Nanobody substitutions against a ChrR-like cupin domain

The target was a ChrR-like cupin domain-containing protein from unclassified Candidatus Rokubacteria: MIVKETARSTYLDVSQTAWERTRFPGVEVKMLYQDASGRQTSLVRMAPGARLPTHRHVGVEQSYLLEGTLVDEDGACGAGDFVWRRAGSVHEAWSPDGCVVLGIFERPNEFLDG

The starting binder was a nanobody (VHH) of 119 residues: QVQLVESGGGLVQPGGSLRLSCAASGSKGIVHTMGWYRQAPGEQRESVASMIIDGTTNYADSVKGRFTISRDNAKNTVALQMNSLKPEDTAVYYCHALVYNGFDTLHYWGQGTQVTVSS

In silico complex, binder last:
Amino acid sequence: MIVKETARSTYLDVSQTAWERTRFPGVEVKMLYQDASGRQTSLVRMAPGARLPTHRHVGVEQSYLLEGTLVDEDGACGAGDFVWRRAGSVHEAWSPDGCVVLGIFERPNEFLDG
Amino acid sequence: QVQLVESGGGLVQPGGSLRLSCAASGSKGIVHTMGWYRQAPGEQRESVASMIIDGTTNYADSVKGRFTISRDNAKNTVALQMNSLKPEDTAVYYCHALVYNGFDTLHYWGQGTQVTVSS
């Protein structure tokens, strides 16, 4: 929920912002920022065992792990750590024990399942 | 879930005009892009016109100067003013919306509205 909005700044109460379900089981998002160019910043919450199927990072994706672990084919990123994905890269990602991630997307991901 | 409802199709003589309208309902994300595609029998669906939320437009070469897209972001509606219609414009016209939900791109399509340009 927007707490305050000025000519220069917008202040959010993140706890009052609702989690929105995605089409992926166990994956929810909380939008913090987006603009007309397609840039987005959101919190992503993955339940234990949730998966994001094969997707392309259309722009650079940056991820700071707030809780838990995010895993892909190349490795794992845990709470307090950071991982970023090159534009054009493709992978699958999952979270065995669940996670909460602050995601910064230059562009929304492209999911290759259709 | 987003639903797109088109209106404004019909039969018109060459050189005539039509205005298509489309309204998006049920969106919980930002409707980033709204636009129009068309498909004639036996052909692939093609982009006709689109407008992103910042007002940037894109038109197929075959319709430039004749068609004008407009959008009301507050109402999530898009319209296509089609002037100087030609028999080649005969097709089913589909409203299209691109919705961002925080990391995923979702595509929605209307049911289509027939535009027929003939005597």

The site on the target was built from strands and their neighboring loops. The strands supplied hydrophobic side chains (Val27, Val29, Met31, Val44, Leu52, Phe105 and Phe111) along with polar ones such as Gln34, Gln40, Asn109 and Glu110. The loops added the stretch from Glu20 to Phe24, as well as Ala36, Ser37, Arg107 and Pro108.

Residues are numbered sequentially along each chain, without an antibody numbering scheme. A script chose the substitutions and made each variant from the best design so far, the incumbent. However believable they look, the structures and binding effects described here were all computed, and none was measured.

1. Y100W, in the binder's CDR3, performed about the same as the starting design in silico. The starting nanobody could not be placed reliably on the target, and neither could this variant, so no contacts could be assigned to either side chain. Tryptophan is bulkier than tyrosine and lacks its hydroxyl, and the result suggested that one large aromatic ring system could stand in for another here. The starting design remained the incumbent.

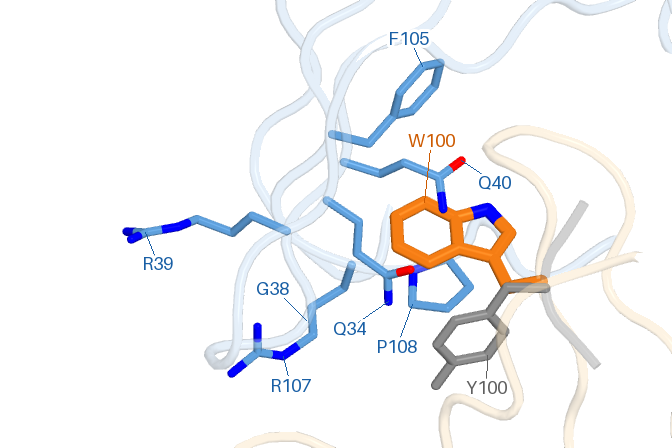
Y100W near target Gln34, Gln40, Phe105 and Pro108, with the old side chain in gray, the new one in orange and the target's residues in blue. Throughout, dashed lines are the polar contacts of just the one model drawn; the text counts only contacts that most of the models share.

2. Y100L+F103Q underperformed the incumbent in silico. The pair took two aromatic rings out of CDR3, leaving a smaller aliphatic side chain at position 100 and a polar amide at 103. There was no dependable binding geometry before or after. Loss of hydrophobic surface was a reasonable guess at the cause, but the cost could not be divided between the substitutions.

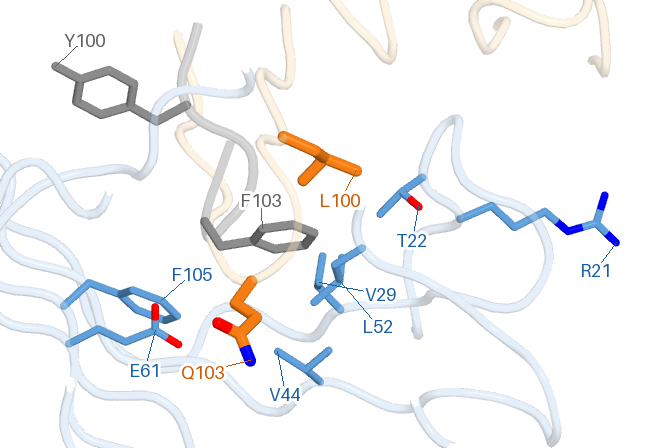
Y100L+F103Q, shown with target Thr22, Val29, Val44, Leu52 and Phe105.

3. With D104G, also in CDR3, the nanobody underperformed in silico. Glycine removed a negative charge and gave the backbone more freedom, which generally makes a loop costlier to fix in one shape. Either effect might have mattered, but with both complexes poorly defined, no particular lost interaction could be identified.

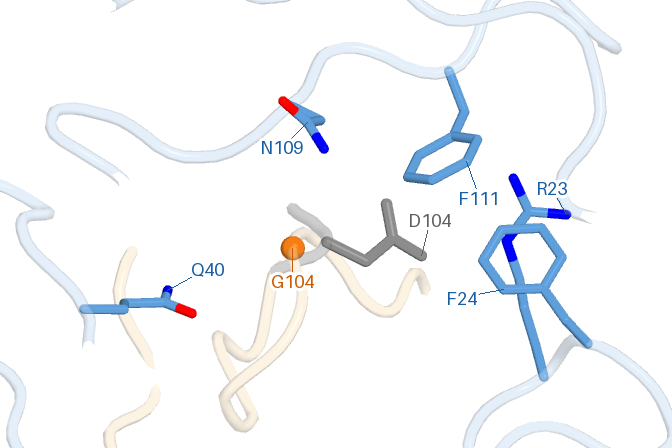
D104G, shown with target Arg23, Phe24, Gln40, Asn109 and Phe111.

4. The CDR1 substitution H32Y came out roughly level with the incumbent in silico and was not kept. It exchanged an imidazole for a larger phenol, preserving a flat ring able to form hydrogen bonds. The nanobody's position stayed uncertain, so this apparent tolerance said little about what the residue might do in a well-formed interface.

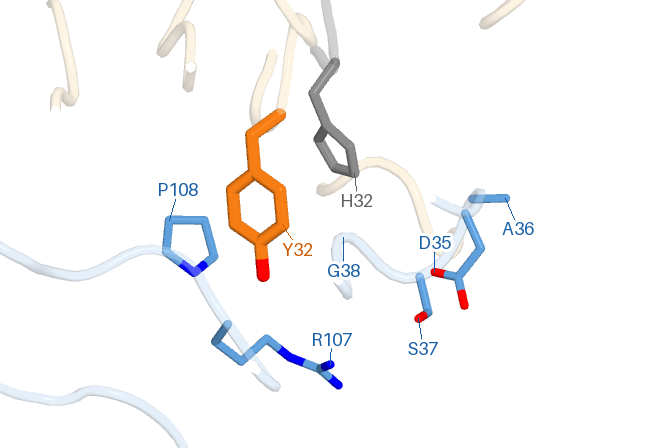
H32Y beside target Asp35, Ala36, Ser37, Gly38 and Pro108.

5. K28A made no appreciable difference in silico. Trimming this CDR1 lysine to a methyl group removed a positive charge and a long, flexible chain. Neither version had a trustworthy placement on the target, and the lysine seemed to be neither an important asset nor the main obstacle. The incumbent kept Lys28.

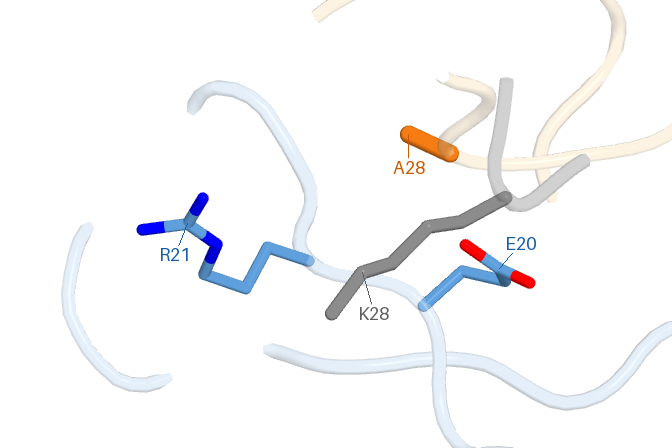
K28A near target Glu20 and Arg21, with the old binder superimposed on the new pose.

6. The variant carrying Y100V underperformed the starting design in silico. Again no contacts could be read with confidence, but the comparison with Y100W was useful: tryptophan had been tolerated at this CDR3 position, whereas valine was not. Valine is short and branches next to the backbone, so it may have offered too little reach or favored a different loop shape.

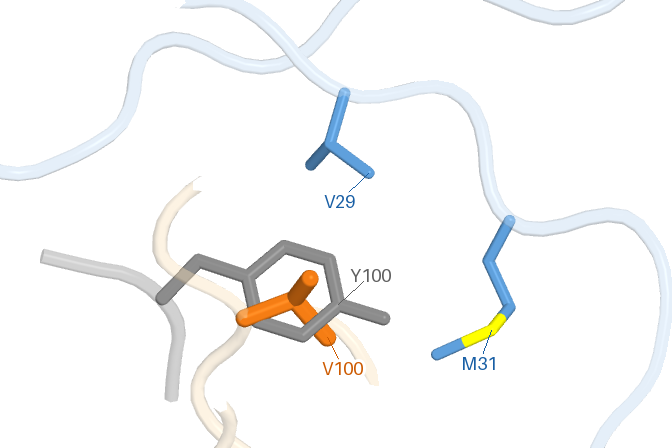
Y100V near target Val29 and Met31, with the old binder superimposed on the new pose.

7. Y100Q+D104G underperformed in silico. It replaced the CDR3 tyrosine with a flexible amide and removed the nearby aspartate side chain, and the binding mode remained unresolved. Because D104G had already been unfavorable alone, the result gave no separate verdict on glutamine at position 100.

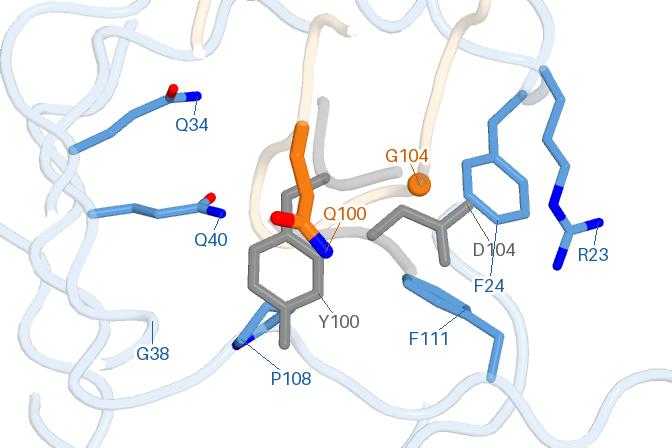
Y100Q+D104G, shown with target Arg23, Phe24, Gln34, Gln40, Pro108 and Phe111.

8. In CDR2, I53K underperformed the incumbent in silico. A compact hydrophobic side chain became a long, charged one, which is harder to take out of water. That hinted at a preference for nonpolar character at this position, although neither model was certain enough to show what surrounded it.

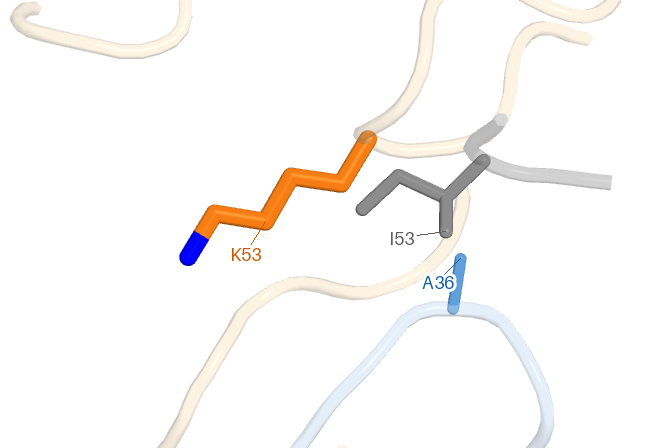
I53K beside target Ala36.

9. I52V+Y100E, spanning CDR2 and CDR3, underperformed in silico. The first substitution shortened a hydrophobic side chain by one carbon, and the second put a carboxylate in place of an aromatic ring. The glutamate was chemically the more drastic change, but neither was tested alone, and there was no settled interface from which to assign responsibility.

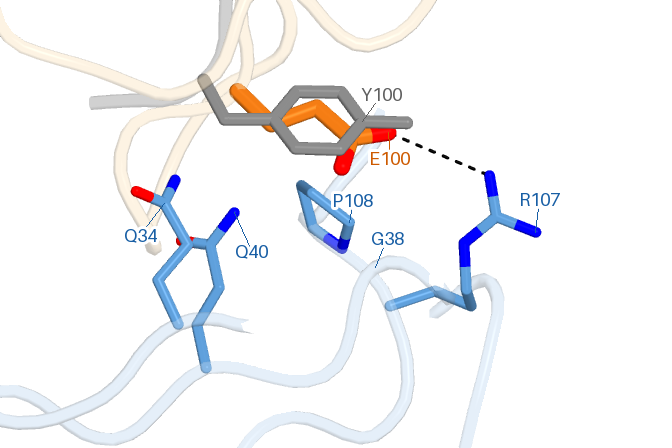
Y100E, shown with target Gln34, Gly38, Gln40, Arg107 and Pro108.

10. F103N underperformed the incumbent, still the starting design, in silico. Unlike the earlier glutamine at this CDR3 position, the asparagine came alone, so the loss could be tied to exchanging the phenyl ring for a small polar amide. The binder's Phe103 therefore appeared useful, even though no reliable contacts were available for either residue.

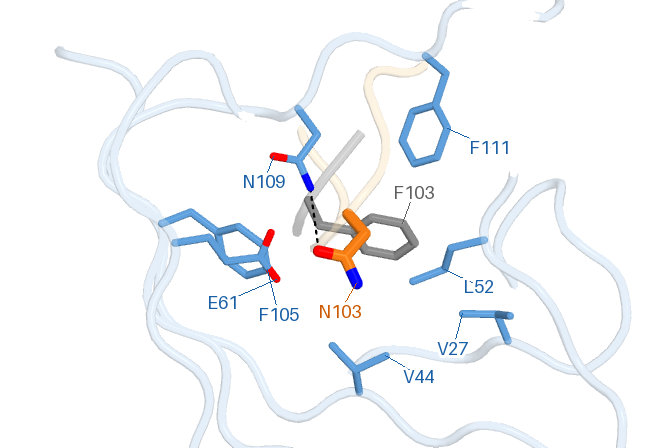
F103N, shown with target Val27, Val44, Leu52, Phe105 and Phe111.

11. Y100L+G102F outperformed the starting design by a wide margin in silico and became the incumbent. The nanobody now took up a well-defined position on the target. In CDR3, Leu100 rested against target Pro108, while the new Phe102 lay against target Glu20, Val29 and Met31 and made a backbone hydrogen bond to target Gln40. The unchanged residues could now be read too: binder Phe103 sat among the hydrophobic side chains of the strands, and binder Asp104 formed a salt bridge with target Arg23. Replacing glycine with phenylalanine plausibly added buried surface and restricted the loop, while leucine suited the nonpolar proline ring. Neither substitution was tested alone, so the gain belonged to the pair.

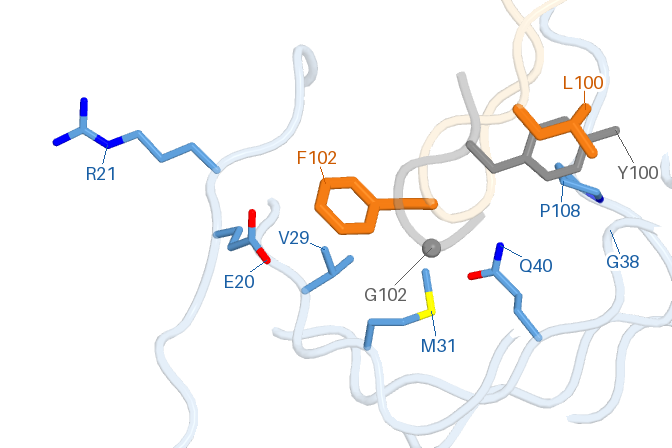
Y100L+G102F, shown with target Glu20, Val29, Met31, Gln40 and Pro108.

12. Against the new incumbent, L100V+D104P underperformed badly in silico. Binder Leu100 had leaned on target Pro108, and binder Asp104 had paired with target Arg23 while lying against target Phe24 and Phe111. The variant no longer had a clear placement. Proline removed the charge and constrained the CDR3 backbone, and valine shortened the reach at position 100. Both could have contributed, since valine at 100 and loss of the aspartate had each been unfavorable in the starting design.

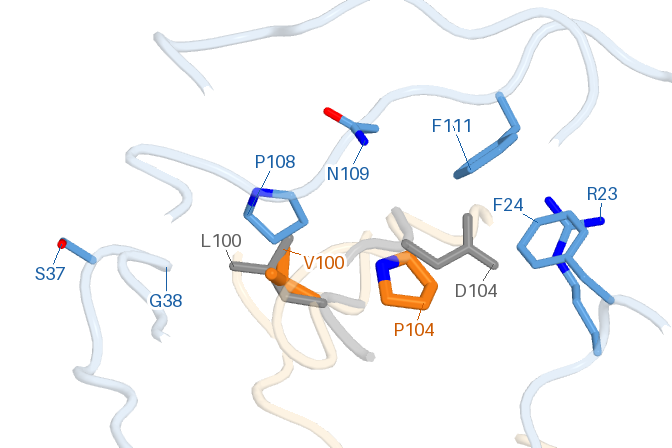
L100V+D104P near target Arg23, Phe24, Pro108 and Phe111, with the variant superimposed on the earlier design's pose.

13. H32L greatly underperformed the incumbent in silico. The CDR1 histidine had only grazed target Ala36 and Ser37, yet with leucine the whole docking arrangement became uncertain. Such light contacts did not explain so large an effect. A flat or polar ring here may have supported the binder's own loops, which would fit the tolerance of tyrosine, although that was seen in a design with no defined interface.

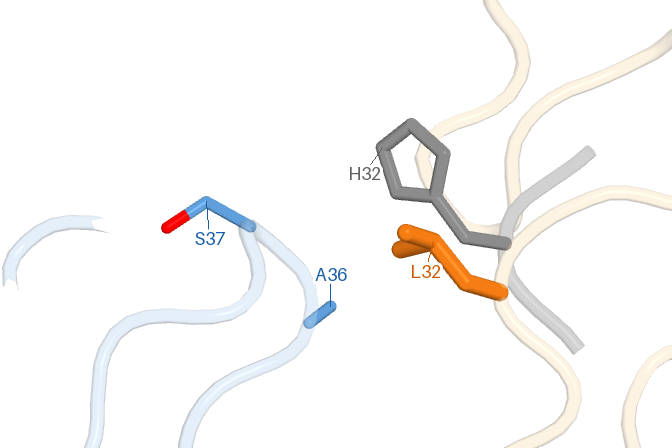
H32L beside target Ala36 and Ser37.

14. The I53P variant underperformed in silico. It kept a defined complex, in which the CDR2 proline brushed target Ala36 much as isoleucine had. Binder His32 even gained a hydrogen bond to the backbone of that alanine, so the contacts did not account for the decline. Lysine had also been unfavorable here, and perhaps isoleucine offered hydrophobic bulk without proline's backbone restrictions. An added hydrogen bond was no guarantee of a better design.

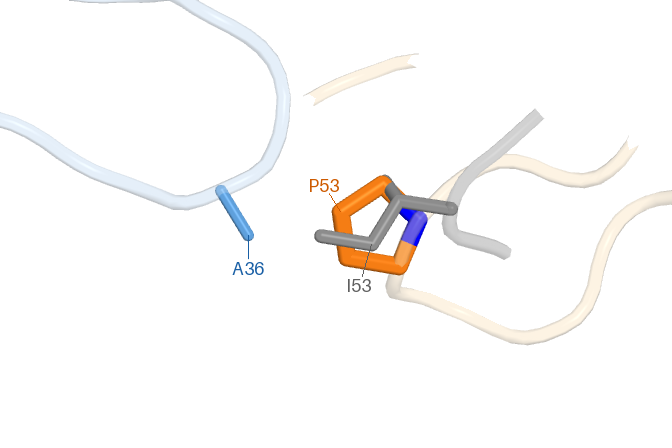
I53P beside target Ala36.

15. With L100K, the design underperformed by a large margin in silico. Leucine had provided a nonpolar contact between CDR3 and target Pro108, whereas the lysine variant could not be positioned with any certainty. A proline ring offers nothing to compensate a partly buried charge, and the adjacent target Arg107 may have made a positive side chain still less welcome. Leu100 stayed.

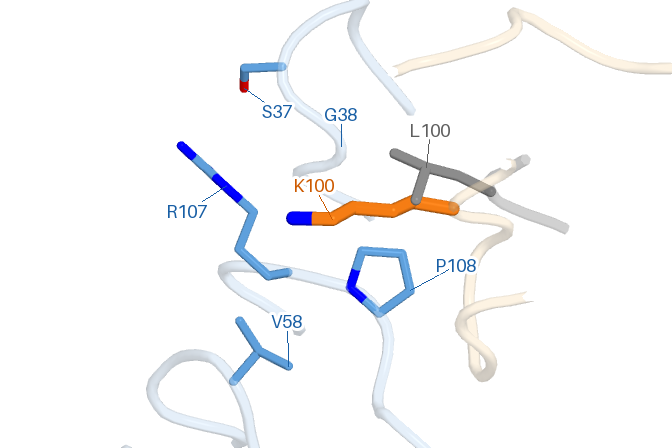
L100K near target Ser37, Gly38, Arg107 and Pro108, with the variant superimposed on the earlier design's pose.

16. F103Y+H107K, both in CDR3, strongly underperformed in silico. In the incumbent, Phe103 occupied a pocket lined by target Thr22, Phe24, Val27, Val29, Val44, Leu52, Phe105 and Phe111, and its backbone hydrogen-bonded to target Gln40 and to the backbone of target Asn109. Binder His107 made only glancing contact with target Glu110. No reliable complex survived the change. Burying a tyrosine hydroxyl in such a hydrophobic pocket was a plausible cause, but a contribution from the lysine could not be excluded.

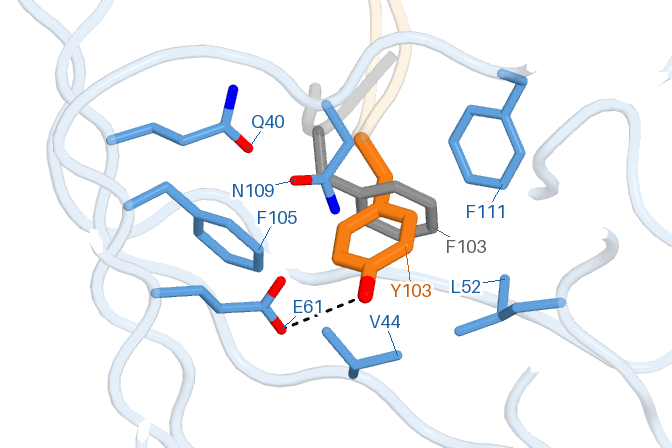
F103Y, shown with target Gln40, Val44, Leu52, Glu61, Phe105 and Phe111.

17. F103L+T105V underperformed the incumbent severely in silico. Besides replacing the ring in the pocket, it altered binder Thr105, which had lain against target Glu110 and held the backbone of target Asn109 through both its own backbone and its hydroxyl. The variant's binding mode was unresolved. Leucine is hydrophobic but smaller than phenylalanine and not flat, while valine mimics threonine's shape without the hydroxyl. Poorer pocket filling, a lost hydrogen bond, or both could have been responsible.

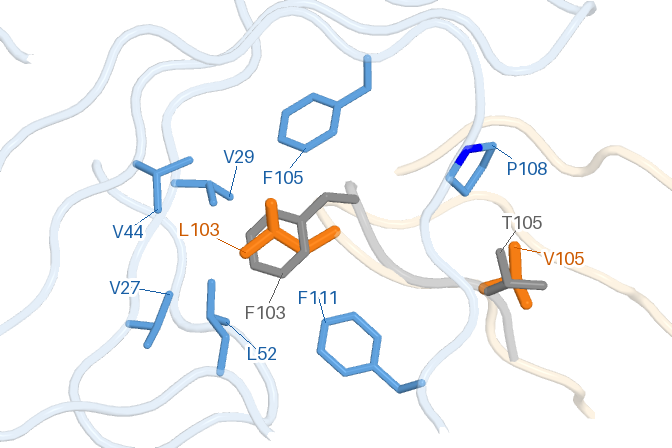
F103L+T105V, shown with target Val27, Val29, Val44, Leu52, Phe105, Pro108 and Phe111.

18. N101L far outperformed the incumbent in silico and was carried forward. Neither the asparagine nor the leucine made a persistent contact with the target, although the neighboring binder Phe102 gained a contact with target Thr22. Direct contacts at position 101 thus did not explain the improvement. Sitting between Leu100 and Phe102, the leucine may have favored a CDR3 shape that presented those side chains better.

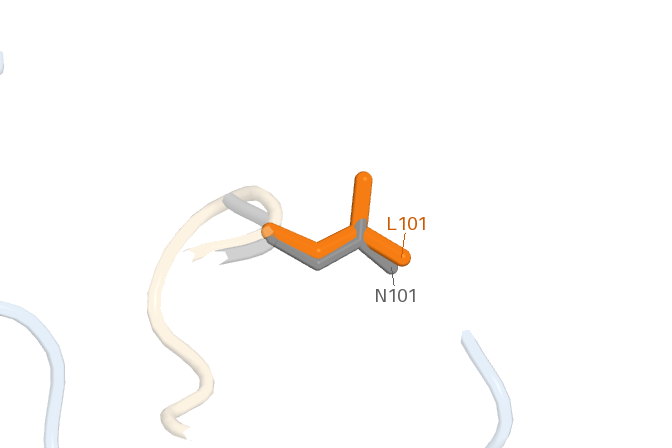
N101L, with no target residue close enough to be drawn.

19. I30F+D104Q underperformed the updated incumbent by a wide margin in silico. In CDR1, Ile30 had rested on target Gln34, and in CDR3, Asp104 had kept its salt bridge to target Arg23 and its contacts with target Phe24 and Phe111. The variant lacked a dependable placement. Glutamine can form hydrogen bonds but cannot replace a charge pair, an explanation consistent with every variant that removed Asp104. The larger ring at position 30 might also have fitted poorly, and the two effects were not separated.

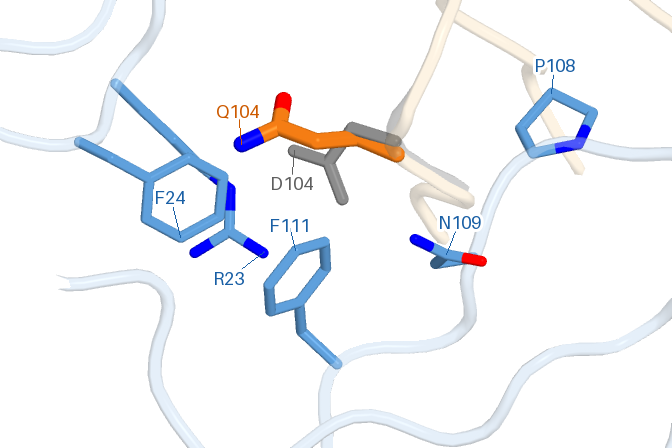
D104Q near target Arg23, Phe24, Asn109 and Phe111, with the variant superimposed on the earlier design's pose.

The best design overall carried Y100L+N101L+G102F and far outperformed the starting nanobody in silico: QVQLVESGGGLVQPGGSLRLSCAASGSKGIVHTMGWYRQAPGEQRESVASMIIDGTTNYADSVKGRFTISRDNAKNTVALQMNSLKPEDTAVYYCHALVLLFFDTLHYWGQGTQVTVSS

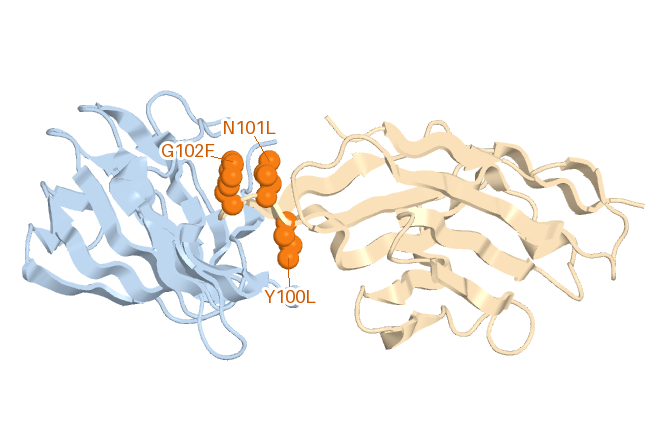
The whole final complex, with the target in pale blue, the binder in pale orange and the side chains that differ from the start as orange spheres.

The final interface was modelled with only moderate confidence, but within that limit the predictions favored a CDR3 with a hydrophobic stretch followed by well-placed polar groups. Binder Phe103 was the anchor, filling the pocket around target Val27, Val44, Leu52, Phe105 and Phe111. Beside it, a phenylalanine at binder position 102 covered target Glu20, Thr22, Val29 and Met31, with its backbone bonded to target Gln40. Leucine was favored at binder position 100, against target Pro108, and at 101, where its benefit appeared to be indirect.

On the polar side, the predictions favored an aspartate at binder position 104 to pair with target Arg23. The best design also kept Thr105, which hydrogen-bonded to the target backbone at Pro108 and Asn109. Binder Leu106 lay against target Arg23, and binder His107 hydrogen-bonded to target Glu110. Outside CDR3, the binder's Ile30 and Ile53 added nonpolar contacts with target Gln34 and Ala36, respectively.

Among single substitutions in the binder, the predictions disfavored valine or lysine at 100, asparagine at 103, glycine at 104, lysine or proline at 53, and leucine at the lightly contacting His32. Every variant that replaced Phe103 or Asp104 underperformed in silico, although most carried a second substitution. The computed preference was therefore to keep that ring and that charge, and to build up hydrophobic side chains in the part of the loop just before them.